# Shaping a minibinder against a DUF192 protein

A tryptophan sits on a loop of the target, a DUF192 domain-containing protein from Actinomyces, offering its broad ring to a 63-residue minibinder. Every structure and binding outcome described here comes from computation, and none from measurement.

Target sequence: MSAQKDGAGNGGSPSVKTPTWAPTGAPPEVLVVDGRVTDVPLWRARKRKERNTGLLGTDGLHGALWIESCNWIHTFGMRYDIDVVYINRRGLVVAVTTAARRRLGAPRFSAHSVIEMEAGHAALAGIREGSTCRATKHD

Starting binder sequence: DNNEPGVLSEEQQDELKDFMRQALEMDMTLELIAQATQMFFVRLGIENPDIQKIIDLFKEVLQ

Predicted structure:
Amino acid sequence: MSAQKDGAGNGGSPSVKTPTWAPTGAPPEVLVVDGRVTDVPLWRARKRKERNTGLLGTDGLHGALWIESCNWIHTFGMRYDIDVVYINRRGLVVAVTTAARRRLGAPRFSAHSVIEMEAGHAALAGIREGSTCRATKHD
Amino acid sequence: DNNEPGVLSEEQQDELKDFMRQALEMDMTLELIAQATQMFFVRLGIENPDIQKIIDLFKEVLQ
Repeated sequence: MSAQKDGAGNGGSPSVKTPTWAPTGAPPEVLVVDGRVTDVPLWRARKRKERNTGLLGTDGLHGALWIESCNWIHTFGMRYDIDVVYINRRGLVVAVTTAARRRLGAPRFSAHSVIEMEAGHAALAGIREGSTCRATKHD
Repeated sequence: DNNEPGVLSEEQQDELKDFMRQALEMDMTLELIAQATQMFFVRLGIENPDIQKIIDLFKEVLQ
């Protein structure tokens, strides 16, 4: 007889998988990689408070966070490892790194913004150096 | 006199030393290290950190 094991407990666990400063629910945008609209939900951090907080206080992210006006990150205070996608003014990916918790990234003066995702998820979305990324509304 | 508010806990001191060690490994200039250290305090909400203590911790990292 089949076992109904879904991994994580009874579904009542209070796991935070969206940015703490964003409205509850799916964001209005999705990630576009190399012109291909993906199903990856995309949050945008624009205000200073949003950019400073980032993904602090979360247990993961179901999607991607695009942090605008950002070329320097650290993961002190984070609860999980992330991929950091560095993007220039034209949406070109100039670097992709995986940052463990408690790491200071190097400043990247050629980057204009960054996208943060759970570790391994940038590759799953097809992102690599030389890719282009942008956001689009999914409605 | 160390009556200043915002004394770093032992865990915060360990985290800051780890942060500083990483900045040195990246061959950052002293100016960039100072900026990164301010970024560390801003994110943690620590105001008016004890400058002499920060210097002392940095010296420990340089050993």

That tryptophan, Trp72, shares its loop with target His74 and Phe76, and a second target loop runs from Arg102 to Pro107. The binder's first helix reaches both loops, while its second lies mainly along the tryptophan's loop. All mutations are in the binder, and each mutant is built on and compared with the best design so far.

## Mutant 1: p.Gln22Asp

Binder Gln22, in the first helix, hydrogen-bonds to the backbone of target Arg102 and Leu104. It also rests against target Arg103 and hydrogen-bonds to it. With p.Gln22Asp, the binder likely ranks below the starting design.

No reliable bound arrangement emerges. Aspartate is shorter and lacks the amide's hydrogen-bond donor, which may outweigh any attraction to the nearby arginines. Gln22 stays.

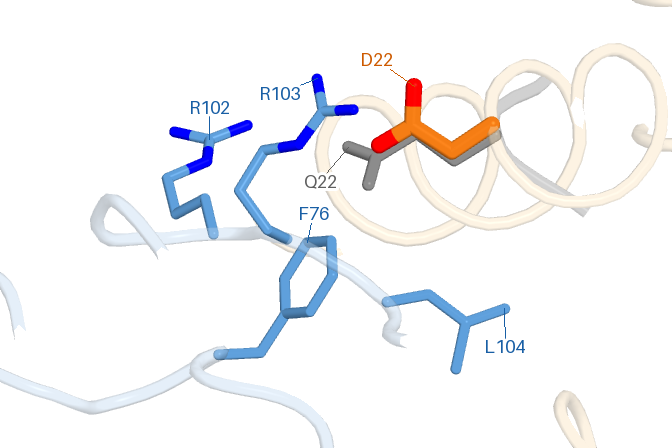
Mutation p.Gln22Asp, overlaid on the earlier pose, with the old side chain gray, the new one orange, and target Phe76, Arg102, Arg103 and Leu104 blue. Each close-up shows one of several predicted models, with close polar atoms joined by dashes; the text counts only contacts that most of the models share.

## Mutant 2: p.Gln22Arg and p.Met26Ile

The same glutamine changes together with binder Met26, which lies a turn further along, against target Leu104, Gly105 and Ala106. This double mutant is predicted to be affinity-lowering.

Its placement on the target is uncertain. Arginine may be repelled by target Arg102 and Arg103, and branched isoleucine may fit less well than methionine, but their effects cannot be separated. Neither is kept.

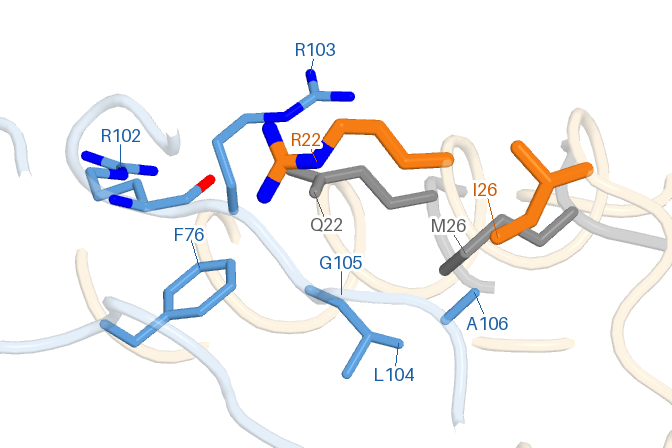
Mutations p.Gln22Arg and p.Met26Ile, overlaid on the earlier pose, near target Arg102 through Ala106.

## Mutant 3: p.Gln22Trp

A large aromatic ring replaces the amide that reaches the target backbone. Following p.Gln22Trp, the complex is predicted to be less stable.

The model settles on no convincing pose. Tryptophan can donate a hydrogen bond, but its bulk probably prevents the close approach that glutamine makes. The mutation is dropped.

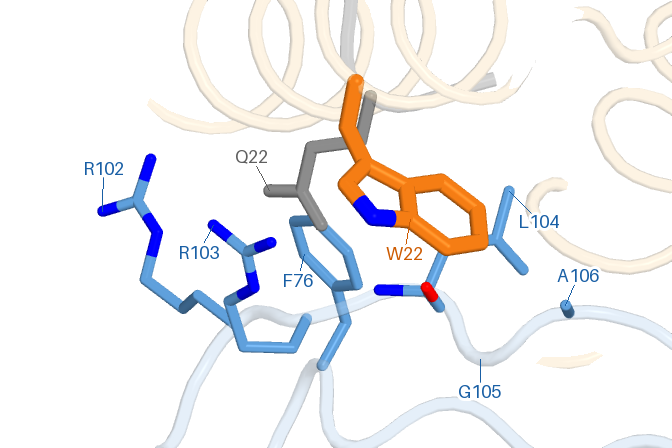
Mutation p.Gln22Trp, overlaid on the earlier pose, near target Phe76 and Arg102 through Ala106.

## Mutant 4: p.Gln22Met

Methionine offers roughly the reach of the glutamine that lies along target Arg103, with a nonpolar tip. My read on p.Gln22Met is a probable loss in predicted affinity.

The binding pose is again unresolved. Since size changes little, the missing hydrogen bonds are the likeliest explanation. The starting design stands.

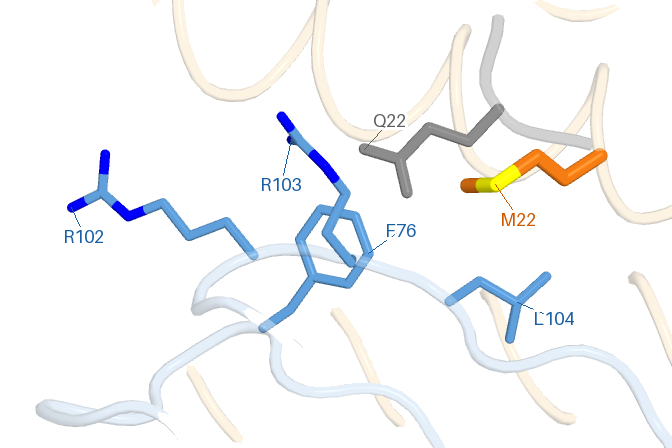
Mutation p.Gln22Met beside target Phe76, Arg102, Arg103 and Leu104.

## Mutant 5: p.Arg43Ser

In the second helix, binder Arg43 leans on target Leu56 and His74 and hydrogen-bonds to the His74 backbone. When p.Arg43Ser is examined, modelled binding is diminished.

The new contacts cannot be assigned with confidence. Serine is probably too short to supply either the packing or the bond to the backbone, and Arg43 stays.

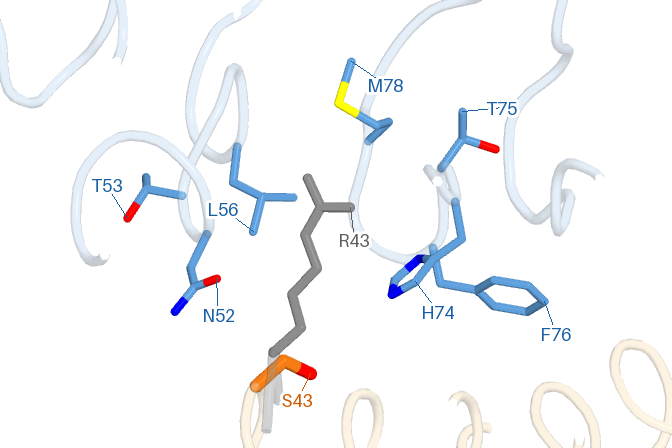
Mutation p.Arg43Ser, overlaid on the earlier pose, near target Asn52, Leu56, His74 and Phe76.

## Mutant 6: p.Leu32Pro

Binder Leu32, in the second helix, sits against target Trp72. If p.Leu32Pro is made, binding is expected to be compromised.

No dependable complex is predicted. Proline lacks a backbone amide hydrogen and tends to disturb helices, so it may both distort the scaffold and uncover part of the tryptophan. Leucine is retained.

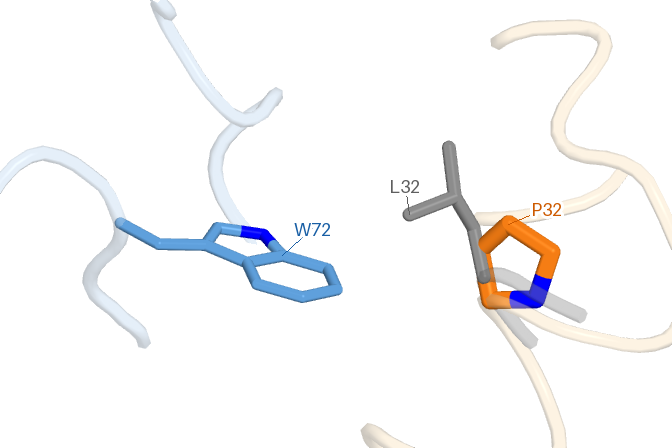
Mutation p.Leu32Pro, overlaid on the earlier pose, beside target Trp72.

## Mutant 7: p.Phe19Met

Binder Phe19 projects from the first helix among target His74, Phe76 and Leu104. With p.Phe19Met, the binder is predicted to rank far above the best design so far.

Methionine touches the same residues. Elsewhere, binder Ala36 now meets target Leu104, and binder Arg43 gains a hydrogen bond to the backbone of target Asn52. A flexible chain in place of a rigid ring may let the whole binder settle more closely. Met19 is carried forward.

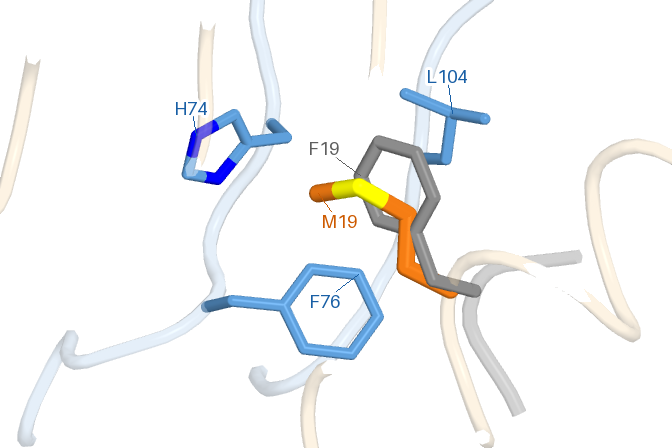
Mutation p.Phe19Met among target His74, Phe76 and Leu104.

## Mutant 8: p.Gln22Asn

In the Met19 design, binder Gln22 still bonds to the backbone of target Arg102 and Leu104. Asparagine keeps the amide on a chain one carbon shorter. The p.Gln22Asn mutant is predicted to be strongly affinity-lowering.

The binder no longer has a well-defined position. The amide alone appears insufficient unless it can reach its partners. Gln22 remains.

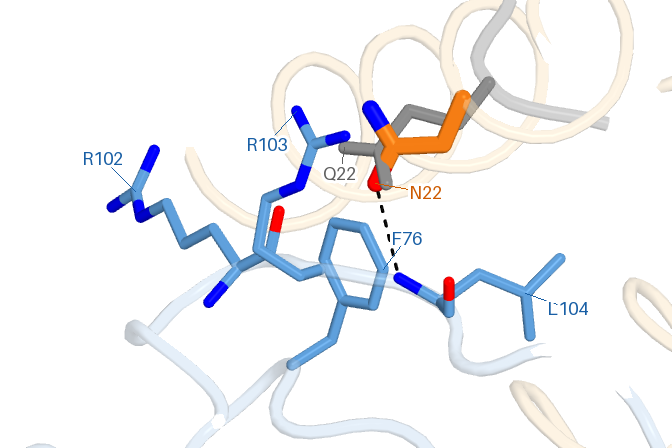
Mutation p.Gln22Asn beside target Phe76, Arg102, Arg103 and Leu104.

## Mutant 9: p.Leu44Phe

Binder Leu44, in the second helix, makes no consistent contact with the target. Following p.Leu44Phe, the modelled complex is more stable.

The new ring lies against target Phe76 and Gly77. It probably spans a gap that leucine cannot, helped by glycine's lack of an obstructing side chain. Phe44 joins Met19 in the best design so far.

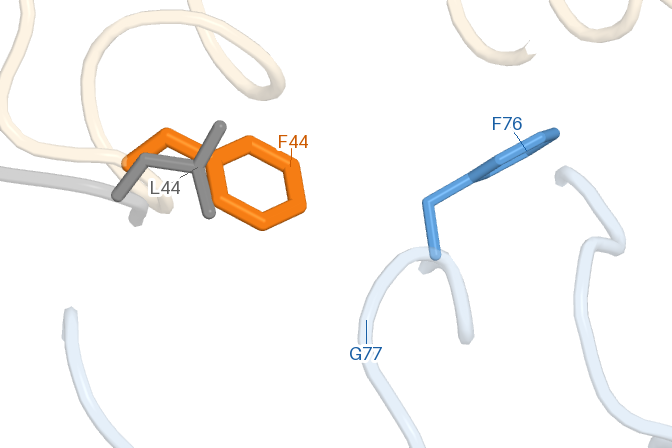
Mutation p.Leu44Phe beside target Phe76 and Gly77.

## Mutant 10: p.Glu15Met and p.Val42Asp

Binder Glu15, in the first helix, touches target Phe76, while binder Val42, in the second, touches target Asn52. I read this pair as a probable gain in predicted affinity.

Both positions keep their partners. Methionine may suit the aromatic ring better than a charged glutamate does, and aspartate may suit the polar asparagine better than valine does. Neither is tested alone, so neither takes the credit. Both are carried forward.

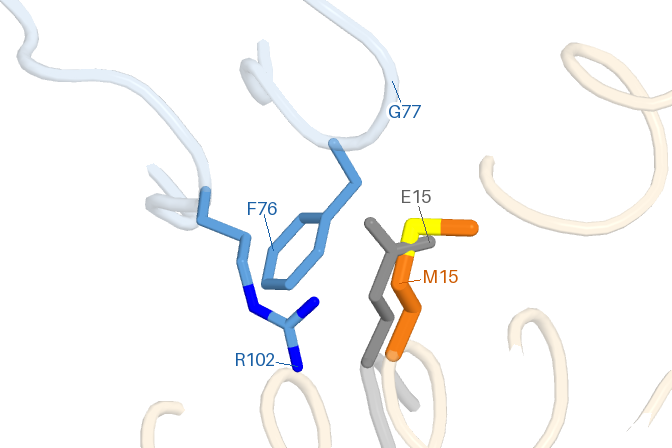
Mutation p.Glu15Met near target Phe76, Gly77 and Arg102.

## Mutant 11: p.Asp42Pro

The newly introduced binder Asp42 rests against target Asn52. Here p.Asp42Pro is examined, and predicted binding is diminished by it.

Proline still touches Asn52, but binder Met39 loses contact with target Ile73, and binder Phe44 with target Leu56 and Phe76. This suggests that a distorted helix displaces the neighbouring side chains. Asp42 stays.

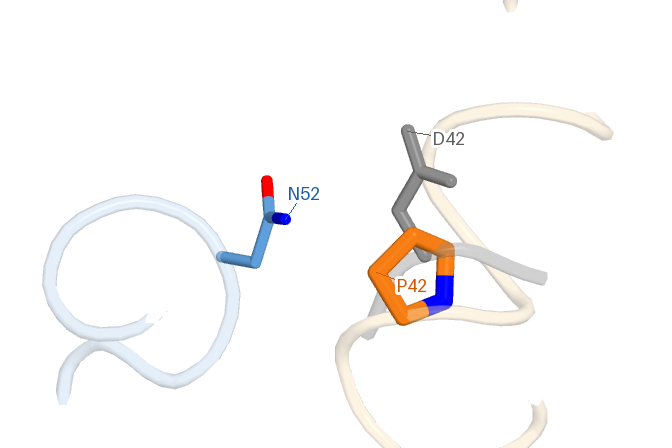
Mutation p.Asp42Pro beside target Asn52.

## Mutant 12: p.Ala36Trp

The methyl group of binder Ala36, in the second helix, meets target Trp72 and Leu104. Making p.Ala36Trp is expected to compromise binding severely.

The model cannot place this mutant reliably. Alanine probably marks a close approach between helix and target, with no room for a double ring. Ala36 is kept.

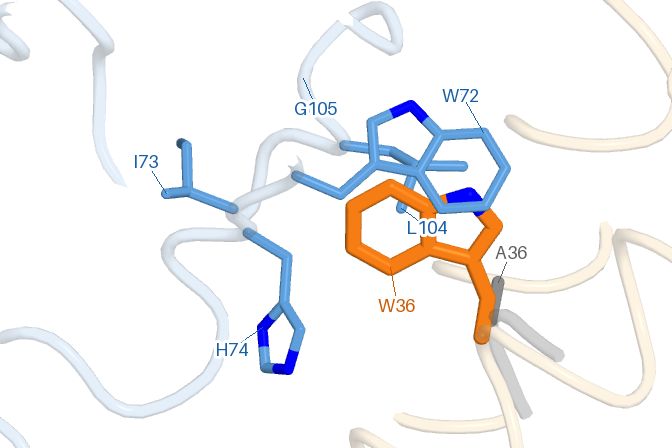
Mutation p.Ala36Trp near target Trp72, Ile73, His74, Leu104 and Gly105.

## Mutant 13: p.Asp1Lys

Binder Asp1 lies in the amino-terminal loop and has no lasting contact with the target. With p.Asp1Lys, the binder likely ranks alongside the best design so far.

Lysine finds no steady partner either, so the charge reversal is probably too remote to matter. It is not carried forward.

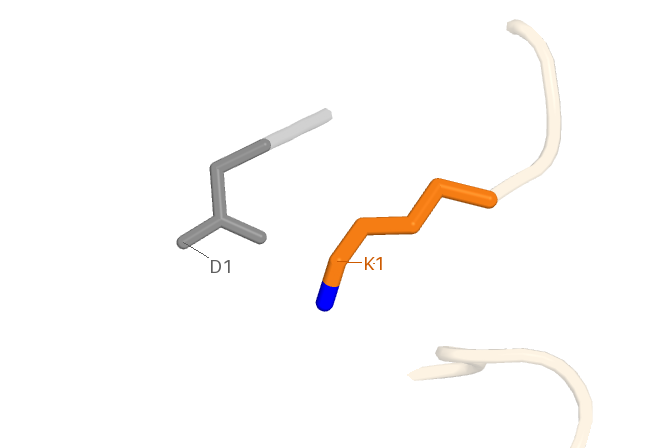
Mutation p.Asp1Lys, with the old binder overlaid on the new pose and no target residue close enough to draw.

## Mutant 14: p.Gln35Phe

Binder Gln35, in the second helix, flanks target Trp72. The p.Gln35Phe mutant is predicted to be roughly affinity-preserving.

Phenylalanine also contacts Trp72, while binder Met39 loses touch with target Ile73. Any benefit from pairing the rings may be offset by that loss, though the contacts do not settle the question. Gln35 stays.

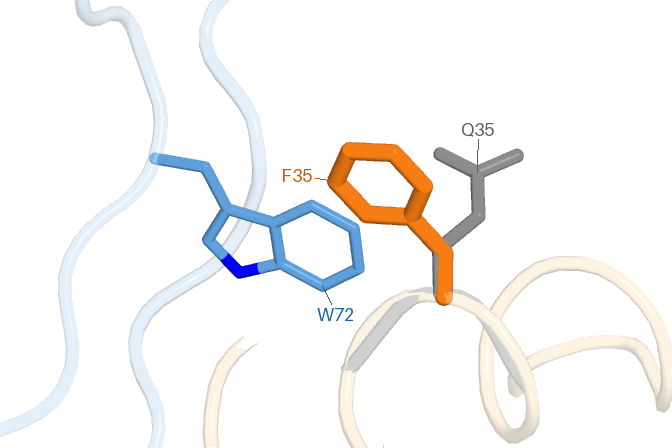
Mutation p.Gln35Phe beside target Trp72.

## Mutant 15: p.Phe40Asp

Binder Phe40, in the second helix, presses against target Phe76. Following p.Phe40Asp, the computed complex is far less stable.

Aspartate only grazes target His74 and Phe76, and binder Phe44 also loses contact with Phe76. A short, charged side chain probably leaves a cavity and is costly to shield from water in this nonpolar cluster. Phe40 is retained.

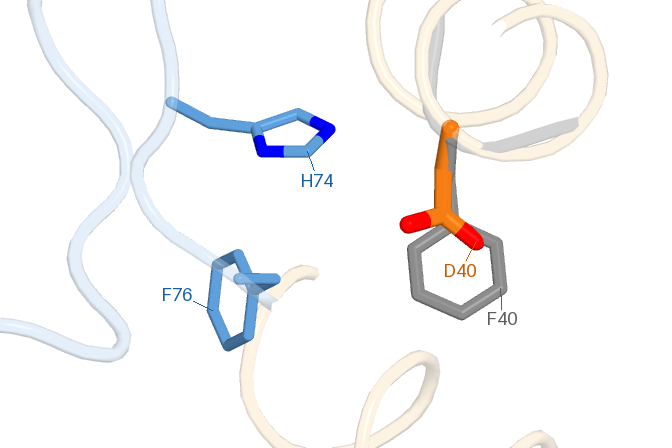
Mutation p.Phe40Asp near target His74 and Phe76.

## Mutant 16: p.Ala36Glu

Binder Ala36, next to target Trp72 and Leu104, now gives way to a flexible, acidic residue. My read on p.Ala36Glu is a large loss in predicted affinity.

No trustworthy pose results. Burying a charge may contribute, but uncharged tryptophan also fares badly here, so limited space is the simplest shared explanation. Alanine stays.

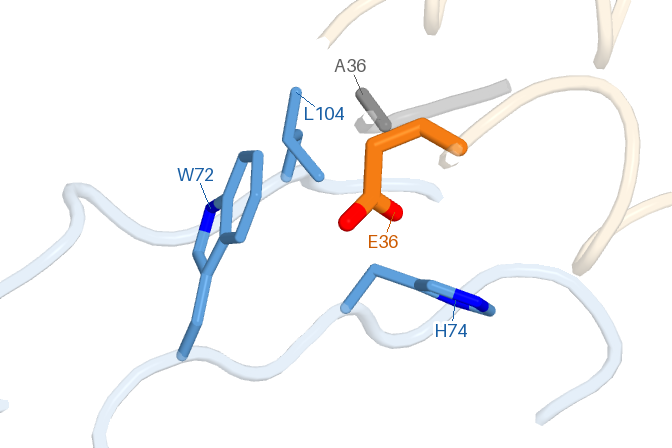
Mutation p.Ala36Glu near target Trp72, His74 and Leu104.

## Mutant 17: p.Met19Leu

Binder Met19 nestles among target His74, Phe76 and Leu104. When p.Met19Leu is examined, modelled binding is essentially unaffected.

Leucine keeps contact with Phe76 and Leu104 but not His74. The position seems to accept either medium-sized nonpolar side chain more readily than the original ring. With no clear gain, Met19 remains.

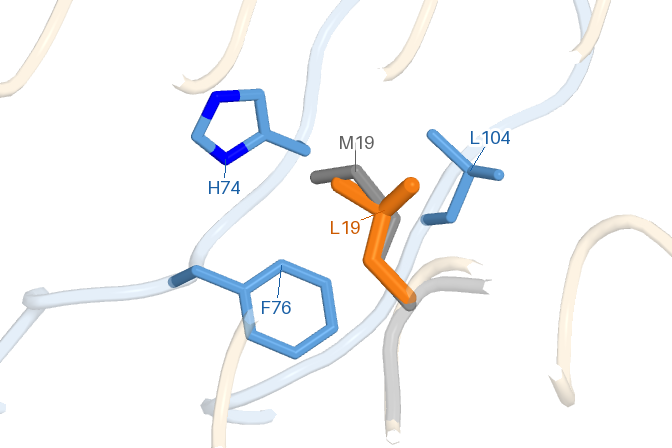
Mutation p.Met19Leu among target His74, Phe76 and Leu104.

## The resulting design

The best design overall carries p.Glu15Met, p.Phe19Met, p.Val42Asp and p.Leu44Phe, and is predicted to bind far better than the starting design.

Final binder sequence: DNNEPGVLSEEQQDMLKDMMRQALEMDMTLELIAQATQMFFDRFGIENPDIQKIIDLFKEVLQ

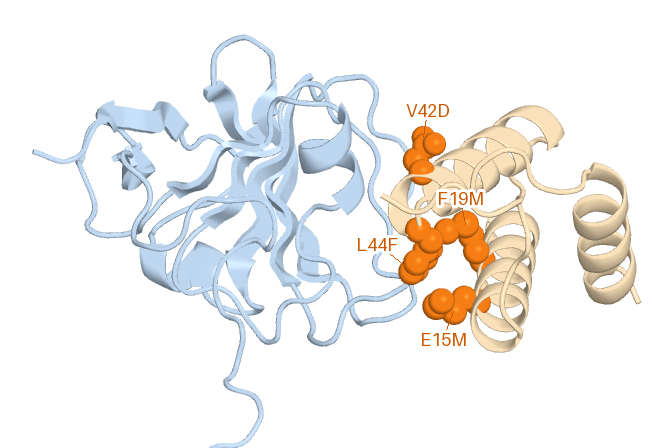
The whole final complex, with the target pale blue, the binder pale orange, and side chains that differ from the start as orange spheres.

## What this target wants from a binder

The predictions favor polar side chains long enough to reach the target's backbone. Binder Gln22 bonds to target Arg102 and Leu104, and no replacement tried matches it. Binder Arg43 bonds to target Asn52, His74 and Phe76.

Between these anchors, they favor closely fitted nonpolar packing. That means methionine or leucine at binder position 19, phenylalanines at 40 and 44 against target Phe76, and a small alanine at 36, which joins binder Leu32 against target Trp72. Binder Met28 and Met39 also cover that tryptophan, and binder Asp18 forms a salt bridge with target Arg102, although these positions are untested. Binder Met15 and Asp42 are favored as a pair, while positions 1 and 35 tolerate the changes tried.

The predictions argue against shortening either polar anchor, removing the amide at binder position 22, enlarging position 36, putting an acidic side chain at 40, or placing proline within the second helix.